Designing a nanobody against the mRNA interferase MazF

The target is the mRNA interferase MazF: MRRGQVWRIPTVGRERTVLVVGADEVTALYGQALCVVVHEPGAFPESLVTVPLTEPVQGVVGVPDVAGFRQARFDHGKLLGRVDTDTMERVEIALRAILEL

The starting binder is a nanobody (VHH): EVQLVESGGGLVQAGGSLRLSCAASGSVLEGGNVGWYRQAPGKQRVVVASIFFLGFIFYSNSVKGRFTISRDNAKNTVYLQMNSLKPEDTAVYYCWLRVSGDDEYWGQGTQVTVSS

Structure prediction before any mutation:
Amino acid sequence: MRRGQVWRIPTVGRERTVLVVGADEVTALYGQALCVVVHEPGAFPESLVTVPLTEPVQGVVGVPDVAGFRQARFDHGKLLGRVDTDTMERVEIALRAILEL
Amino acid sequence: EVQLVESGGGLVQAGGSLRLSCAASGSVLEGGNVGWYRQAPGKQRVVVASIFFLGFIFYSNSVKGRFTISRDNAKNTVYLQMNSLKPEDTAVYYCWLRVSGDDEYWGQGTQVTVSS
Repeated sequence: MRRGQVWRIPTVGRERTVLVVGADEVTALYGQALCVVVHEPGAFPESLVTVPLTEPVQGVVGVPDVAGFRQARFDHGKLLGRVDTDTMERVEIALRAILEL
Repeated sequence: EVQLVESGGGLVQAGGSLRLSCAASGSVLEGGNVGWYRQAPGKQRVVVASIFFLGFIFYSNSVKGRFTISRDNAKNTVYLQMNSLKPEDTAVYYCWLRVSGDDEYWGQGTQVTVSS
């Protein structure tokens, strides 16, 4: 799993769609990827901390919904594709905002 | 091990109100992400309302303005106040807690049925 990729992964109680936001070197070193969860299209209104996705799937990211997922989740998951550069930049801005970076 | 127990579901007329409660074992609600999901038959559980770290609260567009999520850390309990209920709100409502991506818990679910 690499930064910018969107995966469908098994989690407790349901599958989840996640966008990898963690640095690839950190992900490789610790065997965990920091991700934001992708929810259904229109699940949340647009704001400074919510970002709509159209590729590789339609959905919306609420950036405070961030968590680490271990490699094993991805081993049984499906890579769906990558988000475009503009979408990734919006997610990065929201991450900086909630972390005051 | 964390256990989540929902209560407060039932049958209610359209326009009515219900308050769901979710009690957790231990003190895990204070530091975790908590929320309510709902599931109609044959569908995935979908988010209704969540409280994330630092107190960020998200509501789905379908419930915003009608539902209010809150947390009482002293009672280790999360609530969902549901007002102006509609038949479309009929579902099994699940309490949800995520401490990490690999440390996630669900309650047993409580049925909410809204009749016209």

Residues are numbered sequentially along each chain, not by an antibody numbering scheme. Every structure and outcome described here is computed from a model of the interface, and none is measured.

The site on MazF combines charged and nonpolar surfaces. In the starting complex, the nanobody's CDR3 loop lies near the target's Arg16, Asp65, Arg70 and Arg73, while CDR2 covers the target's Phe44, Pro64 and Ile98. The nanobody framework takes part too, touching the target around Val12 to Arg16 and His39 to Phe44. Each variant is built on the running best and compared with it, beginning with the starting design.

The first mutation, F56W in CDR2, is predicted to be harmless, with no clear gain. The binder's Phe56 rests against the target's Pro64 and Ile98, and tryptophan keeps these contacts while also reaching Val49. There seems to be room for a larger ring but little reward for it, so the running best keeps phenylalanine.

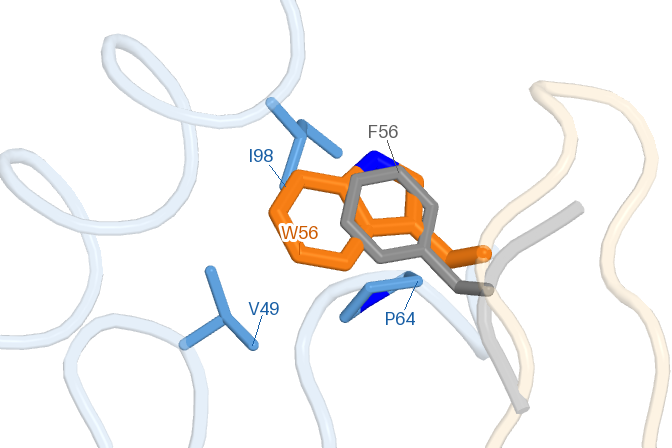
F56W beside the target's Val49, Pro64 and Ile98, with the old side chain in gray, the new one in orange and target residues in blue. Throughout, dashed lines are the polar contacts of just the one model drawn; the description keeps to bonds found in a majority of the models.

With G101E in CDR3, predicted binding is weaker. The binder's Gly101 makes a backbone hydrogen bond with the target's Gly68, whereas the glutamate variant cannot be placed on the target with confidence. Glycine permits close approaches and backbone angles that other residues disfavor, which may matter here, but the uncertain structure cannot confirm this.

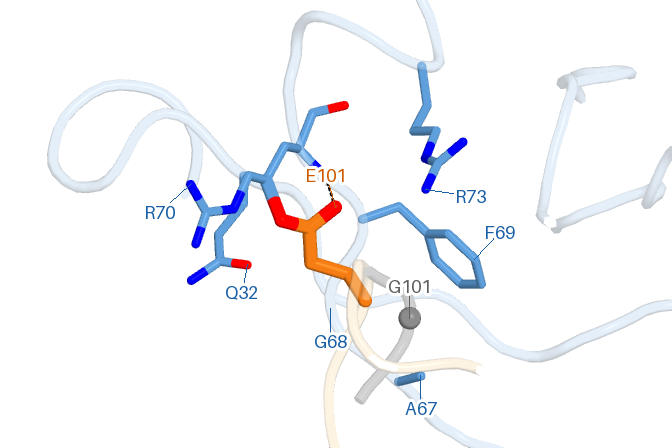
G101E near the target's Gly68, Arg70 and Arg73.

F58I, in CDR2, is predicted to boost binding. The binder's Phe58 touches the target's Phe44, Val49, Thr50, Gly62 and Pro64. Isoleucine covers less, keeping Phe44 and Pro64. Elsewhere, the binder's Asp102 now presses against the target's Arg73, and the binder's Gly101 gives up its backbone bond. A compact hydrophobic side chain may let the nanobody settle more comfortably, so more contact at one position is not always an advantage. This variant becomes the running best.

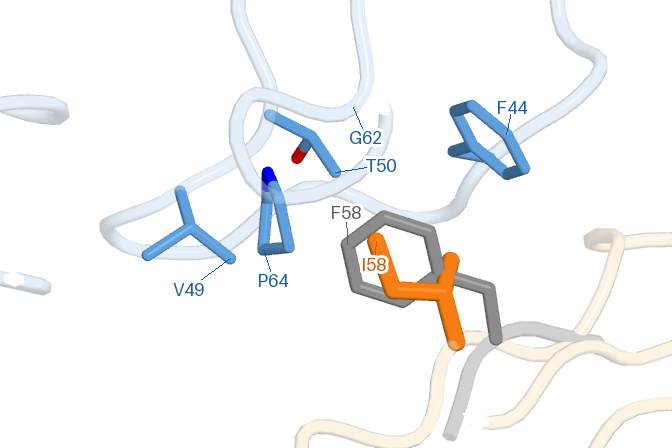
F58I among the target's Phe44, Val49, Thr50, Gly62 and Pro64.

F52K, also in CDR2, is predicted to be very harmful. The binder's Phe52 lies against the target's Pro64 and Asp65. Lysine could in principle pair with that aspartate, but the model finds no reliable arrangement for the complex. A likely reason is that a flexible, charged chain cannot replace a flat ring against proline.

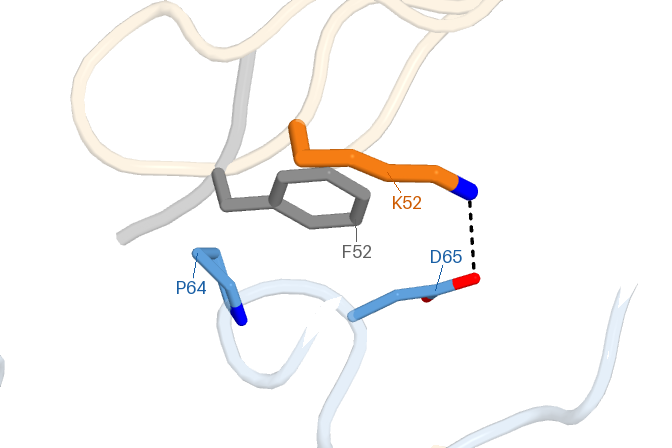
F52K next to the target's Pro64 and Asp65.

Predicted binding is much weaker with R98N in CDR3. The binder's Arg98 forms a salt bridge with the target's Asp65 and touches Ala67, although it also sits near the like-charged Arg16. Asparagine only grazes that arginine. The binder's Tyr37 and Arg45 lose their hydrogen bonds to the target's Arg16 and Arg14, and a new salt bridge from the binder's Glu104 to the target's Arg14 does not compensate. The pairing with Asp65 appears to be worth more than relief from the repulsion.

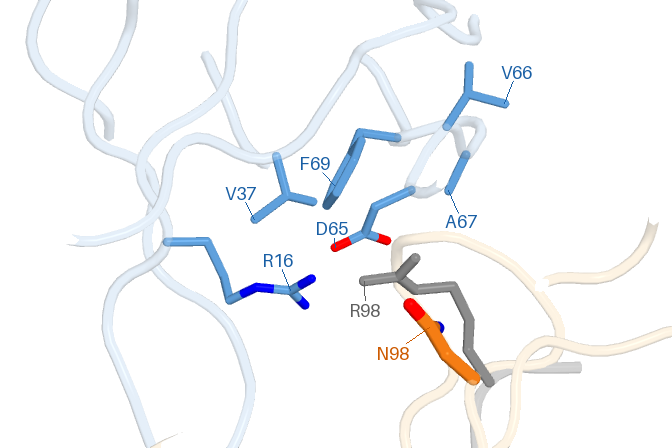
R98N with the target's Arg16, Asp65 and Ala67.

I58Y is predicted to diminish binding sharply. The binder's Ile58 touches the target's Phe44 and Pro64, but tyrosine retains only Phe44. Framework contacts with the target's Arg16, His39 and Ala43 also slip. Since phenylalanine could reach Pro64 from this position, the trouble probably lies in the added hydroxyl, which makes the ring longer and more polar.

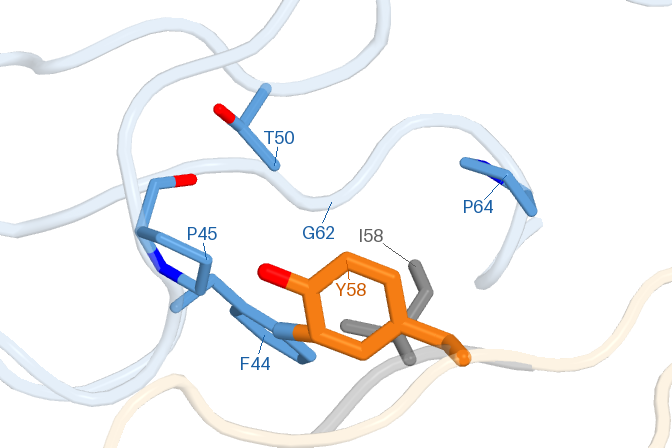
I58Y near the target's Phe44, Gly62 and Pro64.

D102K, in CDR3, is predicted to be harmful. The binder's Asp102 forms salt bridges with the target's Arg70 and Arg73, hydrogen bonds to the backbone at Gly68 and Arg70, and touches Phe69. Lysine makes no lasting contact with the target, as one might expect of a positive charge facing arginines.

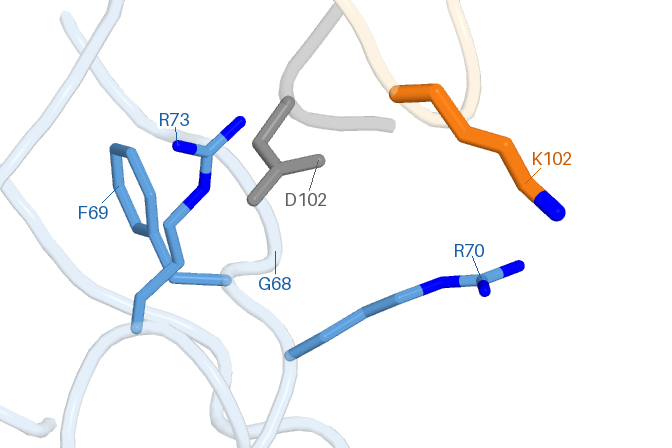
D102K facing the target's Gly68, Phe69, Arg70 and Arg73.

E104D, further along CDR3, leaves predicted binding about the same. The binder's Glu104 forms a salt bridge with the target's Arg16, and the shorter aspartate does too. Other contacts are traded: the binder's Tyr37 shifts its packing from the target's Arg16 to Arg14, and the binder's Val47 leaves the target's Phe44 as the binder's Phe52 meets it. Keeping the charge seems sufficient in this setting. The running best retains glutamate.

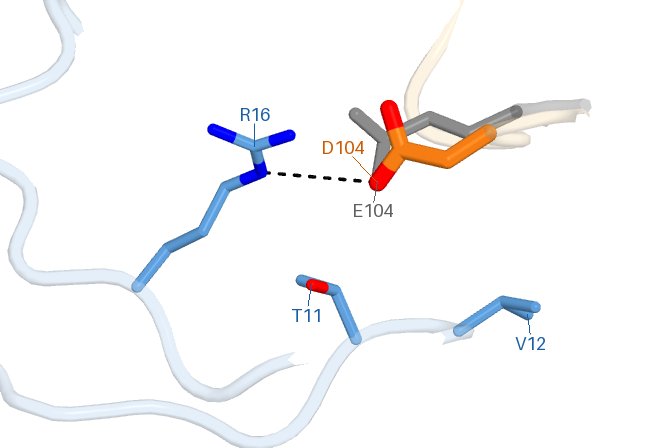
E104D beside the target's Thr11, Val12 and Arg16.

With D102I, predicted binding is far weaker. The binder's Asp102 bridges the target's Arg70 and Arg73, whereas isoleucine merely brushes Gln32, Gly68 and Arg70. The binder's Gly101 regains its backbone bond, but Val47 in the framework loses the target's His39 and Phe44. A hydrocarbon side chain offers neither charge nor hydrogen bonds, and it appears poorly suited to this polar patch.

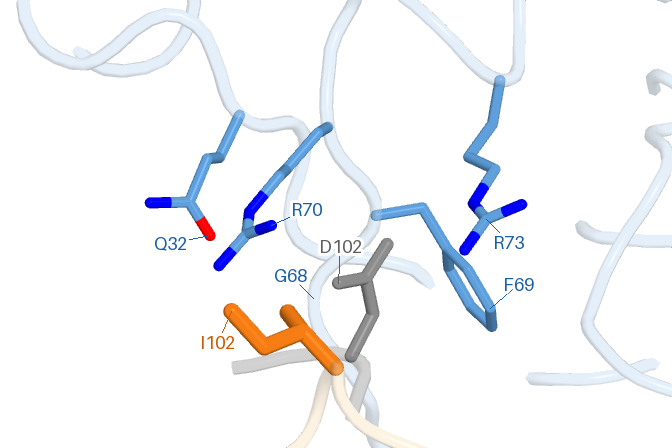
D102I near the target's Gln32, Gly68, Arg70 and Arg73.

G55N, in CDR2, is predicted to be helpful. Neither glycine nor asparagine at this binder position stays in touch with the target. The differences appear in CDR3, where Gly101 recovers its backbone bond to the target's Gly68 and Asp102 stops packing against the target's Arg73. These contacts do not explain the gain, though an effect on the shape of CDR2 is possible. The running best now carries F58I+G55N.

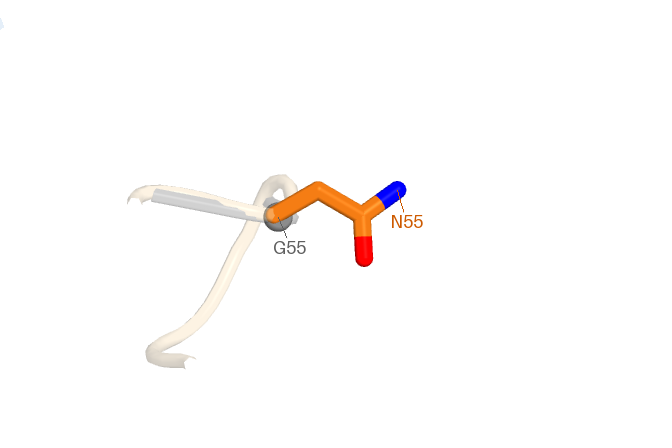
G55N, with no target residue close enough to be drawn.

On this background, E104D is predicted to diminish binding greatly. As before, both glutamate and aspartate pair with the target's Arg16. The binder's Asp102 and Asp103 gain contacts with the target's Arg73 and Arg70, but the framework loses its packing on the target's Glu40 and Pro45, and the binder's Gly101 loses its backbone bond. The shorter side chain may keep its salt bridge only by shifting the nanobody, though why that should cost more now is unclear. A mutation tolerated in one sequence need not be tolerated in a close relative.

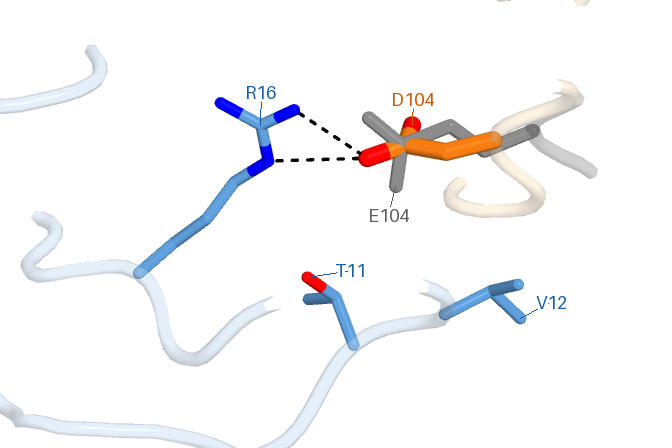
E104D on the F58I+G55N background, with the target's Thr11, Val12 and Arg16.

Predicted binding is weaker with D102N. Asparagine has nearly the shape of the binder's Asp102 but no charge. It touches the target's Gly68 and hydrogen bonds to its backbone, while the salt bridges to Arg70 and Arg73 disappear. This close comparison suggests that the negative charge itself matters.

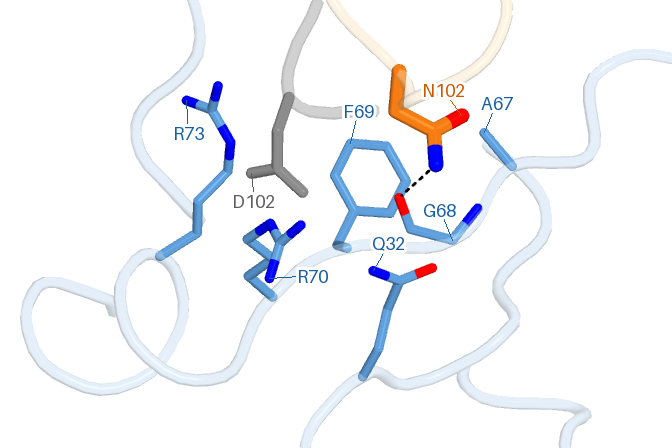
D102N with the target's Gly68, Arg70 and Arg73.

I58V is predicted to be strongly harmful. In the running best, the binder's Ile58 touches the target's Phe44, Gly62 and Pro64. Valine, one carbon smaller, reaches only Phe44, and the binder's Trp106 also loses contact with the target's Gly13. Valine and tyrosine both miss Pro64, while phenylalanine and isoleucine reach it, which suggests that this position needs to span Phe44 and Pro64.

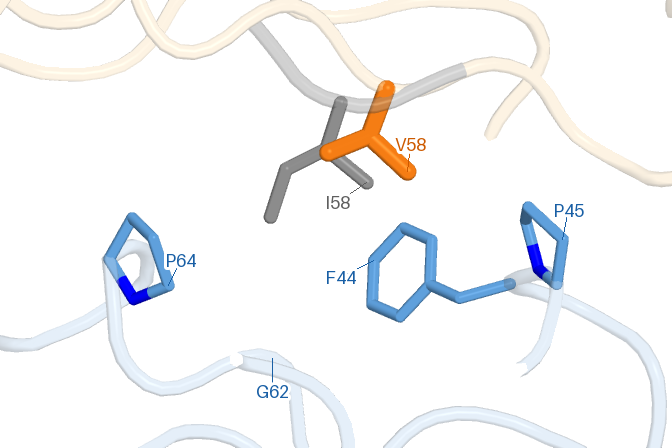
I58V near the target's Phe44, Pro45, Gly62 and Pro64.

D102L makes predicted binding much weaker. The binder's Asp102 pairs with the target's Arg70 and Arg73, but leucine finds no stable contact, and the binder also loses interactions with the target's Gly13, Glu40 and Gly68. Every replacement tried here forfeits the salt bridges. Leucine and isoleucine cost more than asparagine or even lysine, perhaps because nonpolar groups are especially ill suited to such a charged, hydrated surface.

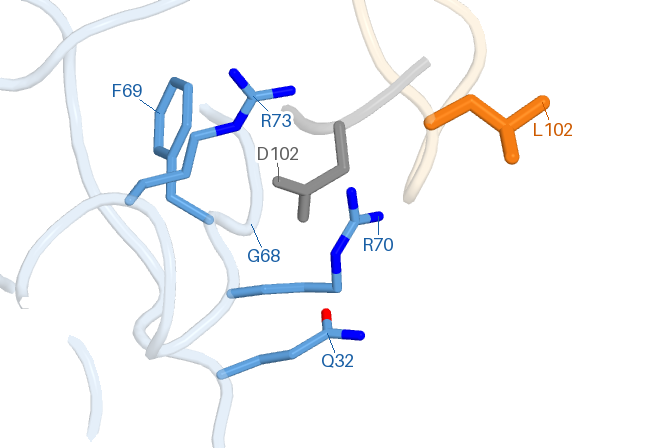
D102L facing the target's Gly68, Phe69, Arg70 and Arg73.

With E30S in CDR1, predicted binding is stronger. The binder's Glu30 has no persistent contact with the target, and neither does serine. In CDR3, however, Asp102 takes over the backbone bond to the target's Gly68 from Gly101, and adds packing and a backbone hydrogen bond with the target's Arg73. The benefit is presumably indirect, through loop shape or overall charge, and the contacts do not establish its cause. The running best becomes F58I+G55N+E30S.

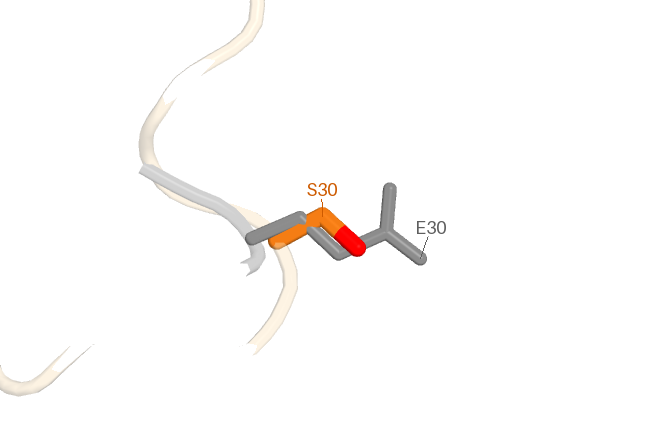
E30S, with no target residue near enough to appear.

E104W is predicted to diminish binding severely. The binder's Glu104 pairs with the target's Arg16, and with tryptophan in its place the modelled complex becomes unreliable. An aromatic ring can stack on arginine, but here the lost charge, the added bulk or both apparently outweigh that possibility.

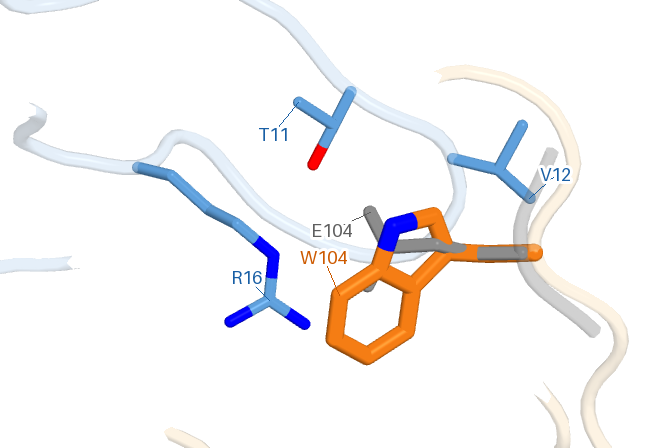
E104W by the target's Thr11, Val12 and Arg16.

For W96D, at the base of CDR3, predicted binding is far weaker. The binder's Trp96 only lightly touches the target's Arg16 and Asp65, and aspartate actually gains a salt bridge with Arg16. However, the binder's Tyr37 stops packing on that arginine, and the framework loses contacts with the target's Glu15 and Phe44. The tryptophan may support the surrounding binder structure, or an acid may sit badly so near the target's Asp65. A new salt bridge does not guarantee a better interface.

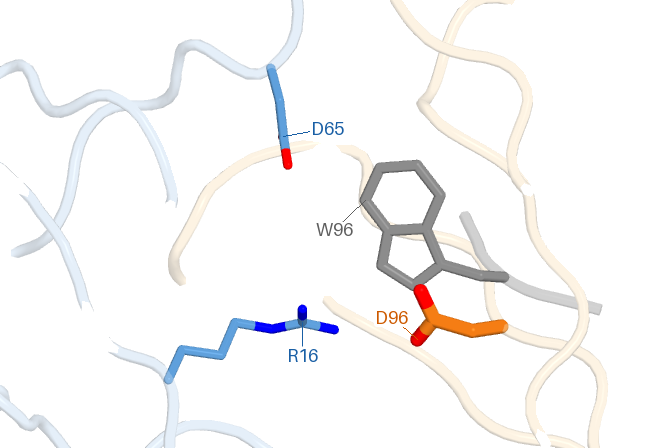
W96D with the target's Arg16 and Asp65.

Tried again with E30S present, I58V is once more predicted to be very harmful. Valine keeps the target's Phe44 but misses Gly62 and Pro64, which isoleucine touches, and framework contacts with the target's Glu15, Arg16 and Glu40 fall away. The repeated result supports the idea that valine is too short for this position.

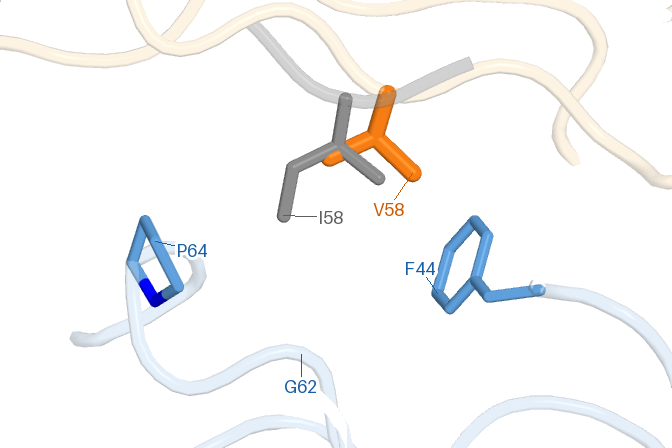
I58V on the F58I+G55N+E30S background, with the target's Phe44, Gly62 and Pro64.

The best design overall is F58I+G55N+E30S, which has a confidently modelled interface and much stronger predicted binding than the starting nanobody. Its sequence is: EVQLVESGGGLVQAGGSLRLSCAASGSVLSGGNVGWYRQAPGKQRVVVASIFFLNFIIYSNSVKGRFTISRDNAKNTVYLQMNSLKPEDTAVYYCWLRVSGDDEYWGQGTQVTVSS

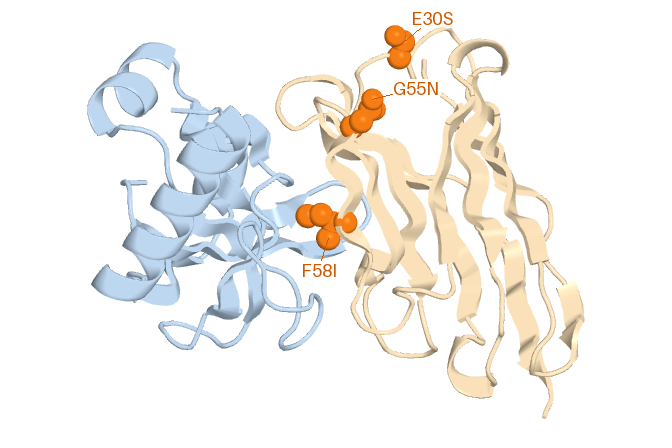
The final complex, with MazF in pale blue, the nanobody in pale orange and the side chains that differ from the start as orange spheres.

Against this face of MazF, the predictions favor a binder that matches both charge and shape. CDR3 supplies the charges: Asp102 for the target's Arg70 and Arg73, Arg98 for the target's Asp65, and an acid at position 104, most reliably glutamate, for the target's Arg16. CDR2 supplies the hydrophobic fit, with phenylalanine at 52 against the target's Pro64, phenylalanine or tryptophan at 56 over Pro64 and Ile98, and isoleucine at 58 spanning Phe44 and Pro64. The binder's Gly101 and Trp96 are best kept, and its Asn55 and Ser30 are favored although neither holds the target directly.

The predictions disfavor removing or reversing the paired charges, and particularly placing a hydrophobic residue at binder position 102 or tryptophan at 104. They also disfavor lysine at 52, aspartate at 96, glutamate at 101, and valine or tyrosine at 58. Many of the large predicted losses come with slipping framework contacts, so the models favor mutations that fit locally while leaving the rest of the nanobody seated on the target.